# Reading an antibody interface with HPr

The starting design is an antibody Fv modelled against the phosphocarrier protein HPr. Its heavy chain rests on the target's helices, while its light chain reaches a neighbouring patch of loops and strands.

Target sequence: MASKTITMTNPTGLHTRPGGVFVAKAKEFESKVEVENEGKKVNGKSLLKLLSIGIKNGSEVTVHAEGPDADQAVEVLGELLATIRD

Starting design: VH: EVQLVQSGAEVKKPGASVKVSCKASGYNFLFLNIHWVRQAPGQGLEWIGGIFVLLGLPKYRQKFQGRVTMTADTSTSTVYMELSSLRSEDTAVYYCARPGDDDDYYYSLDVPAVWGQGTLVTVSS VL: DVQVTQSPSSLSASVGDRVTITCRSSQSVLNWEGTNLLSWYLHKPGKAPQLLIYEASNRASGVPDRFSGSGSGTDFTLTISSLQPEDFATYYCMQDLRNPLTFGQGTKVEIK

Computed backbone of the complex, before any changes:
């Protein structure tokens, strides 16, 4: 199990299009990926679930991963969330 | 429930192109990976590729790379598969298919679960 | 590519028979979580394919319990415990562990 916490800096948060970019990248990893915001943890490879947890500008978001590439997954996906823009 | 409705049968000559449409009715179209699968007469099912609708990101079986283009029009909830440089062996029924609809595991597995009715493409001189 | 090969290519059976179809993959389709990414489909002429079994042993919604799947790694079996008139069709296995998705060559189940 690996995790990385970041602060969401995209002014509009994580909505449909940037959420889709995240999901597409998450699906490249073999590990299970979960995303946590405000104590709500959801499947990071499901766009519907990801949009349901209300990630906004300023949110402290944690990426969790478990599997053979978990360390790489949290680093890459955490960096993606921290830098993603519309 | 999301249904997939495909365009009608096509008759083409060798060397031409065909563009088959697959219209999704339903709420979650953008979140789907749409697969394309064909069956030639007397043959089994063959995966051609798929597209993640939201981002317009296709993946093609290598055999079709360079001849197939998959696109999505989000304003009409329609996915297209265009196959160029047609040959007689491209005669087949072409299906679009999507993963399961609801909050279950199907979205993460990306397994073709719900299928369009099929489109017969006939390539003959 | 991961090849999947079915046996037999065809069979004849009567209503009420137990039917067994096998699928062998060229590589394990077991993912790191211990899930076998192998599905079974039913296909009748003029109709779209129908998903029967996913993850080797889980029945899709609405599929009768006479259909069951088993196996792990490279060897899988679809069993129809008591064949019904509507079950005469061609059956395909398919793996989705790795792209391209690949189907077996099919097994045609015909009325005797």
């Amino acid at each position: 199990m690996a995790s990385k916490t970041i602060t969401m800096t995209n002014p509009t948060g994580l909505h449909t299009r940037p959420g889709g970019v995240f999901v597409a990248k998450a699906k490249e990893f073999e590990s299970k990926v979960e995303v946590e915001n405000e104590g709500k943890k959801v499947n990071g490879k499901s766009l519907l679930k990801l949009l349901s947890i209300g990630i906004k500008n300023g949110s402290e978001v944690t990426v969790h991963a478990e599997g053979p590439d978990a360390d790489q997954a949290v680093e890459v996906l955490g960096e993606l969330l921290a830098t993603i823009r519309d | 429930e999301v249904q997939l409705v495909q365009s009608g049968a096509e008759v083409k000559k060798p060397g031409a192109s065909v563009k088959v449409s697959c219209k999704a009715s339903g709420y979650n179209f953008l979140f789907l990976n749409i697969h394309w699968v064909r069956q030639a007469p007397g043959q089994g099912l063959e995966w051609i590729g798929g597209i993640f609708v939201l981002l317009g990101l296709p993946k093609y079986r290598q055999k079709f790379q360079g001849r197939v283009t998959m696109t999505a029009d989000t304003s009409t909830s329609t996915v297209y598969m265009e196959l160029s440089s047609l040959r007689s062996e491209d005669t087949a029924v072409y299906y679009c298919a999507r993963p399961g609809d609801d909050d279950d595991y199907y979205y993460s597995l990306d397994v073709p679960a719900v299928w369009g009715q099929g489109t017969l493409v006939t390539v003959s001189s | 590519d991961v090849q999947v090969t079915q046996s037999p290519s065809s069979l004849s059976a009567s209503v009420g028979d137990r039917v067994t179809i096998t699928c062998r993959s060229s590589q394990s389709v077991l993912n790191w979580e211990g899930t076998n990414l192998l599905s079974w489909y039913l296909h009748k002429p003029g109709k779209a394919p129908q998903l029967l079994i996913y993850e080797a042993s889980n029945r899709a919604s609405g599929v009768p319990d006479r259909f069951s799947g088993s196996g792990s790694g490279t060897d899988f079996t679809l069993t129809i415990s008591s064949l019904q008139p509507e079950d005469f069709a061609t059956y395909y296995c398919m793996q989705d562990l790795r792209n391209p998705l690949t189907f077996g060559q099919g097994t045609k189940v015909e009325i005797k």

Antibody residues carry H: for the heavy chain or L: for the light chain, and target residues have no prefix. Numbering runs sequentially along each chain. All structures and binding effects here come from computation rather than experiment.

H:F31 lies against L47, L48 and L51. In CDR-H2, H:F52 covers G20 and A24, H:L55 meets G20 and V21, and H:L54 touches T16 and makes a backbone hydrogen bond to R17. L:W32 sits against S31, K32 and E66 to P68 and hydrogen-bonds to the backbone of E30, whose side chain forms a salt bridge with L:R98.

Each design is made from, and compared with, the baseline: the best design so far.

## Design 1

Problem: What follows from H:F52S in CDR-H2 together with L:W32K in CDR-L1?

Solution: The pair is predicted to destabilize the complex greatly, so the baseline stays. No reliable pose emerges. One lost ring covered G20 and A24, the other the patch around E30 and P68. Either loss could matter, and this design cannot separate them.

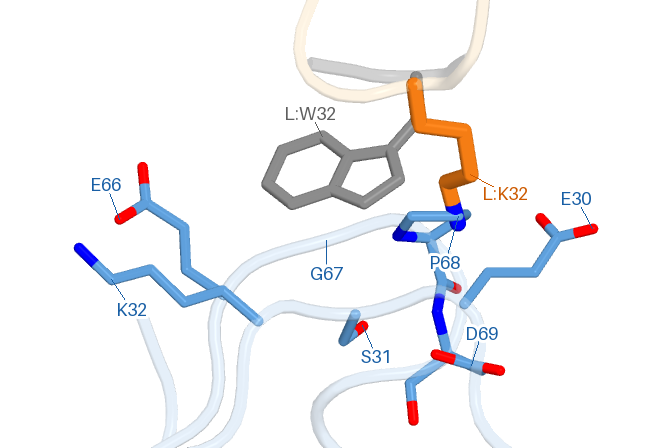
L:W32K overlaid on the earlier pose near E30 to K32 and E66 to D69, with the old side chain gray, the new one orange and target residues blue. In every panel, a dashed line is a polar contact in that particular model; a bond that most other predictions lack is treated as absent in the text.

## Design 2

Problem: How does H:F52I fare alone?

Solution: The modelled interface deteriorates, and the substitution is dropped. Isoleucine is still hydrophobic, but its placement is uncertain. The small G20 and A24 probably offer a shallow helical surface that suits a flat ring better than a branched chain.

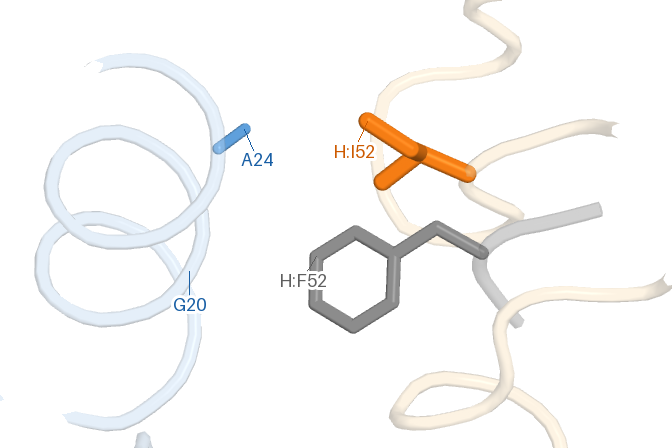
H:F52I beside G20 and A24.

## Design 3

Problem: What does H:P58A do in CDR-H2?

Solution: Predicted stability is essentially unchanged, and the baseline keeps proline. Neither residue makes lasting contact with HPr, and the loop apparently does not depend on proline's rigidity here.

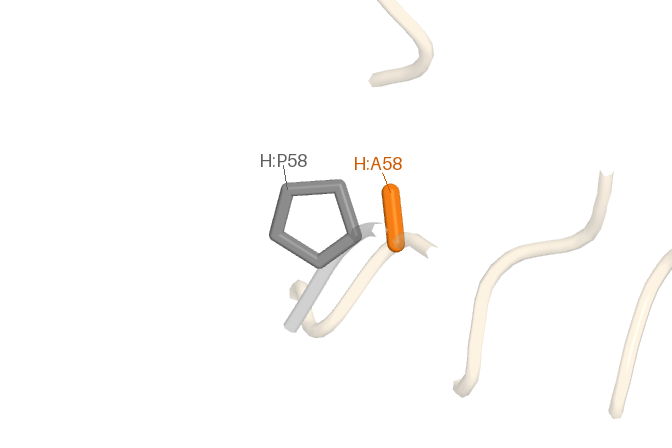
H:P58A, with no target residue close enough to draw.

## Design 4

Problem: What is the effect of L:W32I?

Solution: The modelled interface deteriorates sharply, so tryptophan stays. The variant has no dependable pose. Isoleucine's side chain cannot donate a hydrogen bond to the E30 backbone, and it is probably too small to span S31, K32 and E66 to P68 as the indole ring does.

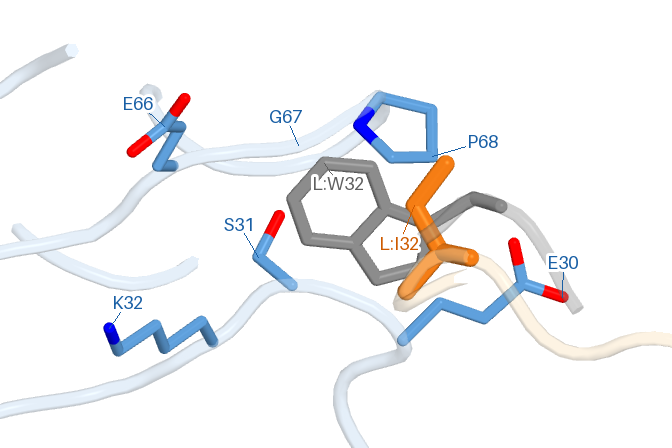
L:W32I beside E30 to K32 and E66 to P68.

## Design 5

Problem: What happens when L:E33S in CDR-L1 accompanies L:D96H in CDR-L3?

Solution: Together they are predicted to stabilize the complex, and both enter the baseline. L:E33 only grazed K32, while L:S33 and both residues at L:96 lack persistent target contacts, so contacts do not explain the gain. Removing two negative charges may help, but neither substitution can be credited alone.

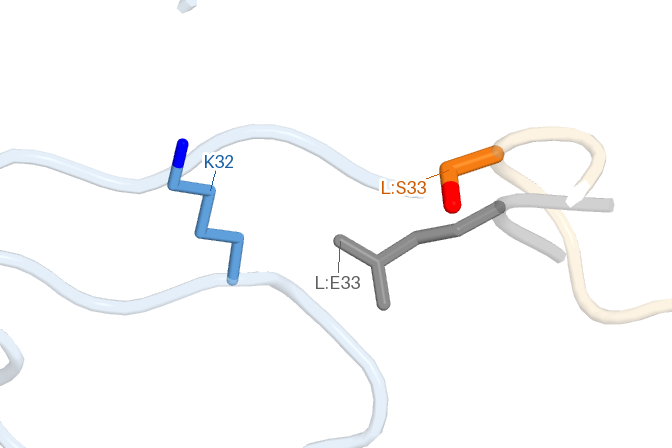
L:E33S near K32.

## Design 6

Problem: How does the baseline respond to H:L54W in CDR-H2 plus H:Y105L in CDR-H3?

Solution: The modelled interface deteriorates severely, and neither is kept. In the baseline, H:L54 rests against T16 and G20, whereas H:Y105 has no regular partner on HPr. The variant cannot be placed reliably. Tryptophan may crowd the helix, although the CDR-H3 substitution could also contribute.

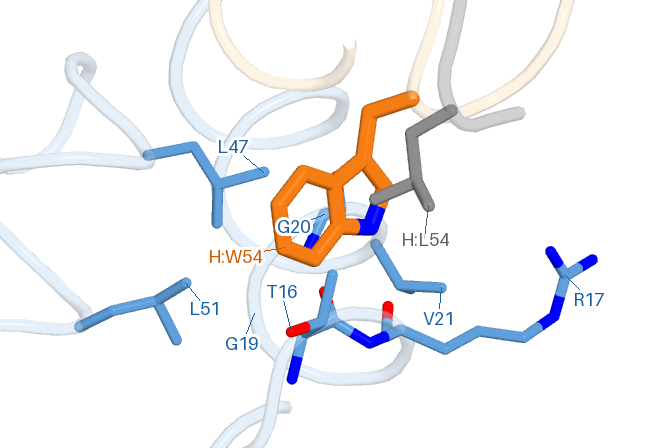
H:L54W overlaid on the earlier pose, near T16, R17, G20, V21 and L47.

## Design 7

Problem: What does H:V53P do in CDR-H2?

Solution: It is predicted to stabilize the complex greatly and joins the baseline. Neither valine nor proline holds a contact with HPr, but nearby H:L55 gains packing against R17. Proline restricts the backbone, so it may favor a loop shape that presents its neighbours well.

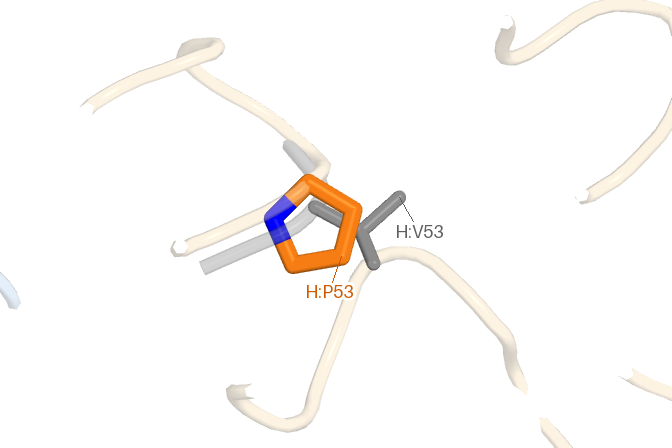
H:V53P, with no target residue near enough to show.

## Design 8

Problem: How does H:L55Q, in the same loop, compare with the baseline?

Solution: The modelled interface deteriorates greatly, and leucine is retained. Leucine lay against R17 and V21; glutamine meets G20 and V21, while H:F52 picks up V23. A polar amide is probably a poorer partner for valine and the hydrocarbon stem of arginine, even though contact with the helix persists.

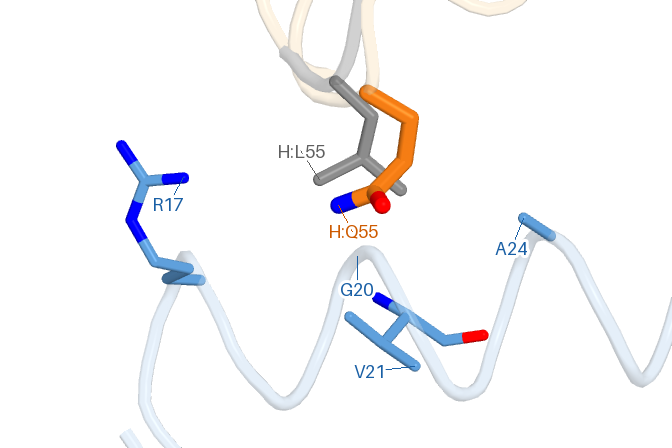
H:L55Q beside R17, G20, V21 and A24.

## Design 9

Problem: What results from H:Y106S and H:P112L, both in CDR-H3?

Solution: They are predicted to destabilize the complex strongly and are set aside. H:Y106 lay against K32, N43 and K45 and hydrogen-bonded to K45, whereas serine only brushes N43. Neither residue at H:112 engages HPr consistently. Losing tyrosine's reach is a plausible cause, but replacing proline may also alter the loop.

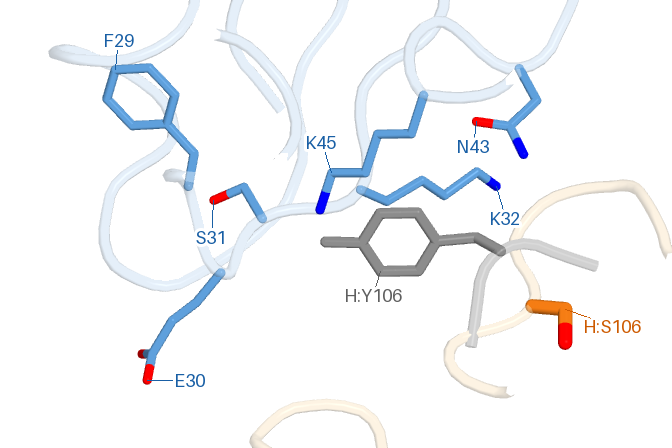
H:Y106S near F29 to K32, N43 and K45.

## Design 10

Problem: What is the effect of H:L54H alone?

Solution: The modelled interface deteriorates sharply, leaving the baseline as it is. Leucine packed against T16, and the histidine variant has no trustworthy pose. This isolated substitution suggests that the site prefers an aliphatic side chain to a polar ring.

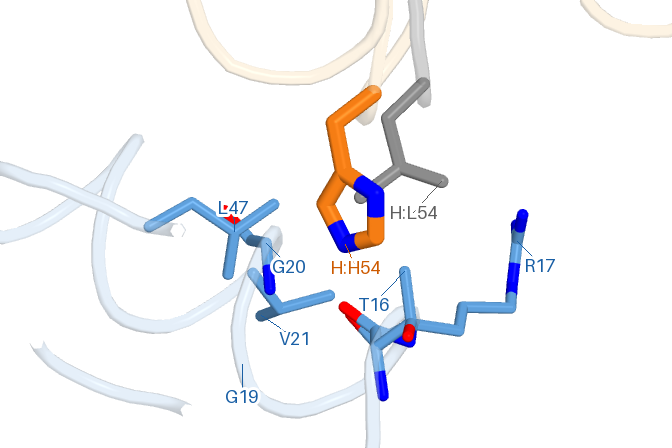
H:L54H overlaid on the earlier pose, near T16, R17, G19 to V21 and L47.

## Design 11

Problem: How do H:N33I in CDR-H1 and H:L54Q in CDR-H2 fare together?

Solution: A large destabilization is predicted, and neither carries forward. H:N33 scarcely reached K27 and H:L54 touched T16, but the new contacts are uncertain. Glutamine's polarity may be unwelcome where leucine sat, though its effect cannot be separated from that of isoleucine near a charged lysine.

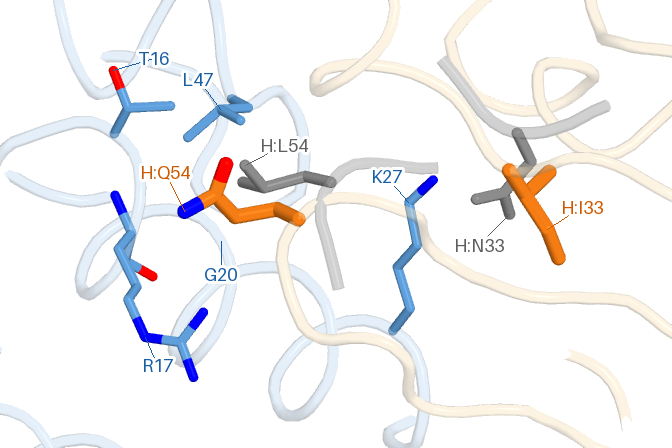
H:L54Q and H:N33I with T16, R17, G20, K27 and L47.

## Design 12

Problem: What follows from H:D104R in CDR-H3 combined with L:W32K?

Solution: The combination is predicted to destabilize the complex greatly and is dropped. The antibody adopts a different pose. Where tryptophan spanned E30 to K32 and E66 to P68, lysine just grazes E30, so opposite charge appears to be no replacement for broad packing. H:104 has no lasting contact before or after, though its charge reversal may matter.

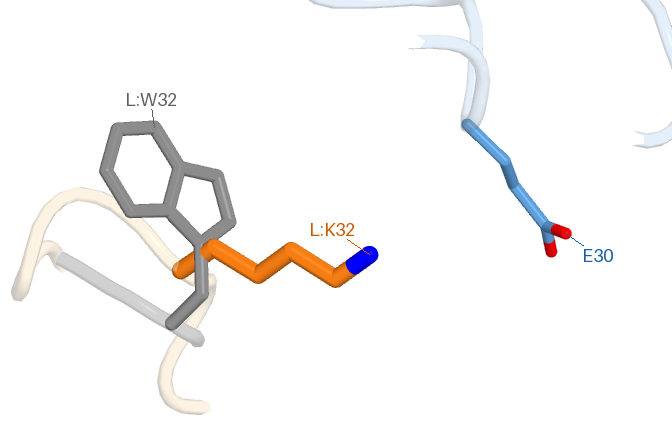
L:W32K near E30, with the old binder overlaid on the new pose.

## Design 13

Problem: What happens with H:F52L and H:D104K?

Solution: The modelled interface deteriorates severely, so the baseline stands. No clear pose is obtained. Leucine, like isoleucine, may cover G20 and A24 less well than phenylalanine. H:D104 had no consistent target contact, but reversing its charge could add a longer-range penalty.

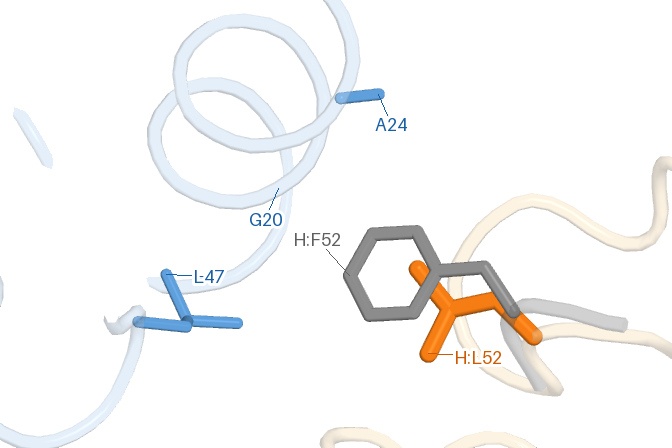
H:F52L beside G20, A24 and L47.

## Design 14

Problem: What does H:N33D do in CDR-H1?

Solution: The modelled interface improves, and this design becomes the baseline. Asparagine's marginal contact with K27 gives way to a salt bridge, so adding negative charge at nearly the same size probably explains the gain. Elsewhere, H:D102 gains a hydrogen bond to S46 and packing against K49.

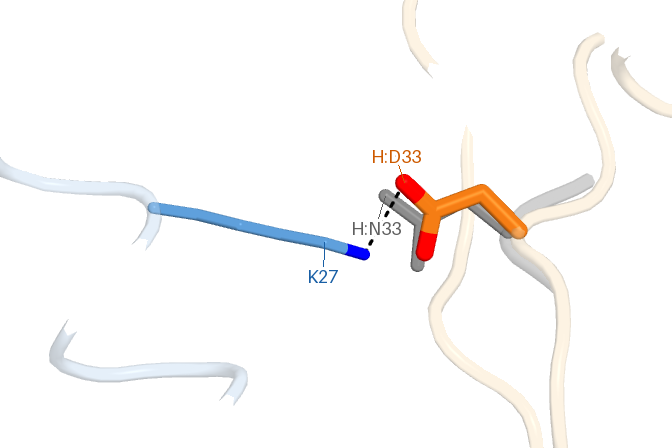
H:N33D beside K27.

## Design 15

Problem: How does H:D33N fare alongside L:N99Q in CDR-L3?

Solution: The pair is predicted to destabilize the complex and is not kept. The K27 salt bridge fades to a glancing contact, while neither residue at L:99 has a stable partner on HPr. Given design 14, the lost charge is the likelier cause.

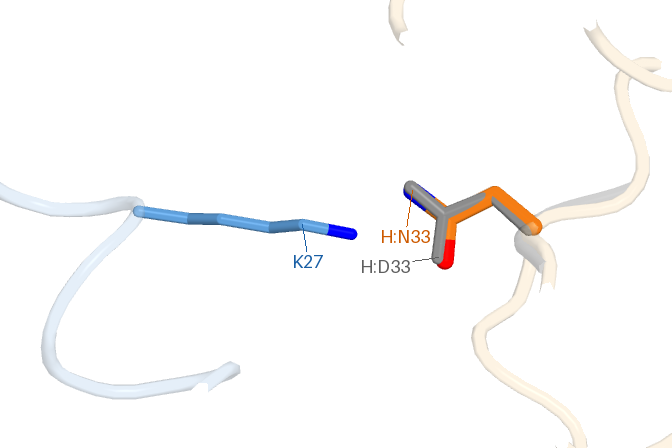
H:D33N beside K27.

## Design 16

Problem: What is the effect of H:L109D in CDR-H3?

Solution: The modelled interface deteriorates, and leucine stays. The new aspartate trades packing against S46 for a salt bridge with K27, but H:D33 loses its own bridge to that lysine. H:Y106 also loses its hydrogen bond to the V33 backbone and its contact with N43, although H:L54 gains a backbone hydrogen bond to R17. The two aspartates appear to compete for one partner.

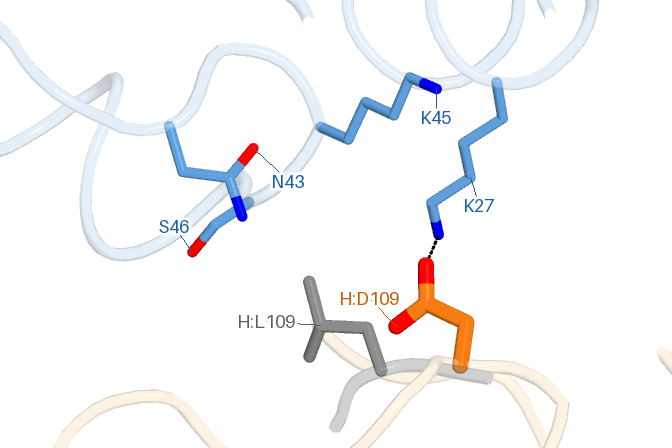
H:L109D among K27, N43, K45 and S46.

## Design 17

Problem: What results from H:D33S with H:Y106G?

Solution: They are predicted to destabilize the complex greatly, and neither is retained. Serine gives up the K27 salt bridge, and glycine loses tyrosine's packing against K32 and N43 and its hydrogen bond to the V33 backbone. The bridge from H:D103 to K49 also disappears, perhaps because glycine loosens the loop. Each substitution's share is unresolved.

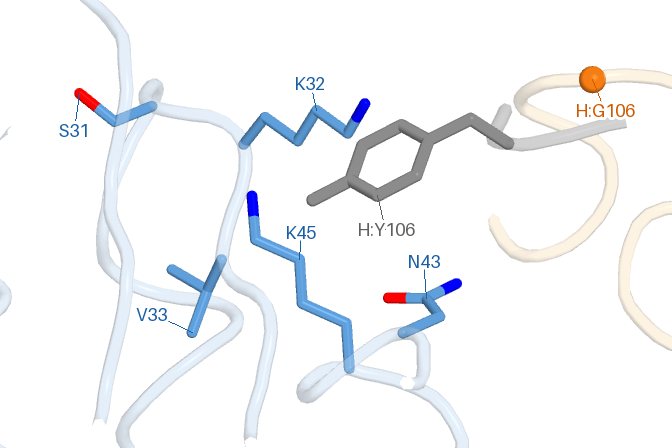
H:Y106G near S31, K32, V33, N43 and K45.

## The final design

Design 14 is the best overall. It carries H:N33D, H:V53P, L:E33S and L:D96H, has a well-defined modelled interface, and is predicted to form a far more stable complex than the starting design.

Final sequence: VH: EVQLVQSGAEVKKPGASVKVSCKASGYNFLFLDIHWVRQAPGQGLEWIGGIFPLLGLPKYRQKFQGRVTMTADTSTSTVYMELSSLRSEDTAVYYCARPGDDDDYYYSLDVPAVWGQGTLVTVSS VL: DVQVTQSPSSLSASVGDRVTITCRSSQSVLNWSGTNLLSWYLHKPGKAPQLLIYEASNRASGVPDRFSGSGSGTDFTLTISSLQPEDFATYYCMQHLRNPLTFGQGTKVEIK

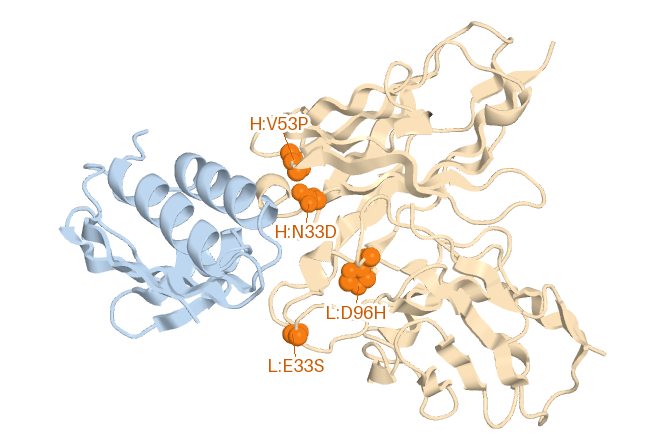
The whole final complex, with the target pale blue, the binder pale orange and side chains that differ from the start as orange spheres.

## What HPr wants from a binder

On the helix running through T16 to A24, the predictions favor hydrophobic side chains of particular shapes: phenylalanine at H:52 and leucines at H:54 and H:55, supported by proline at H:53. H:F31 covers L47, L48 and L51, though no substitution tests it.

Across the loops and strands, they favor large aromatics that also hydrogen-bond to the target's backbone: L:W32 at E30 and H:Y106 at V33. The evidence for tyrosine comes from paired substitutions.

Near the target's lysines, the favored arrangement pairs H:D33 with K27 and H:D103 with K49, while H:D102 and H:L109 meet S46. L:S33 and L:H96 are favored as a pair, for reasons the contacts leave open.

The predictions argue against removing the contacting aromatic rings, putting polar residues in place of the CDR-H2 leucines, or adding an acid at H:109 when K27 already has a partner.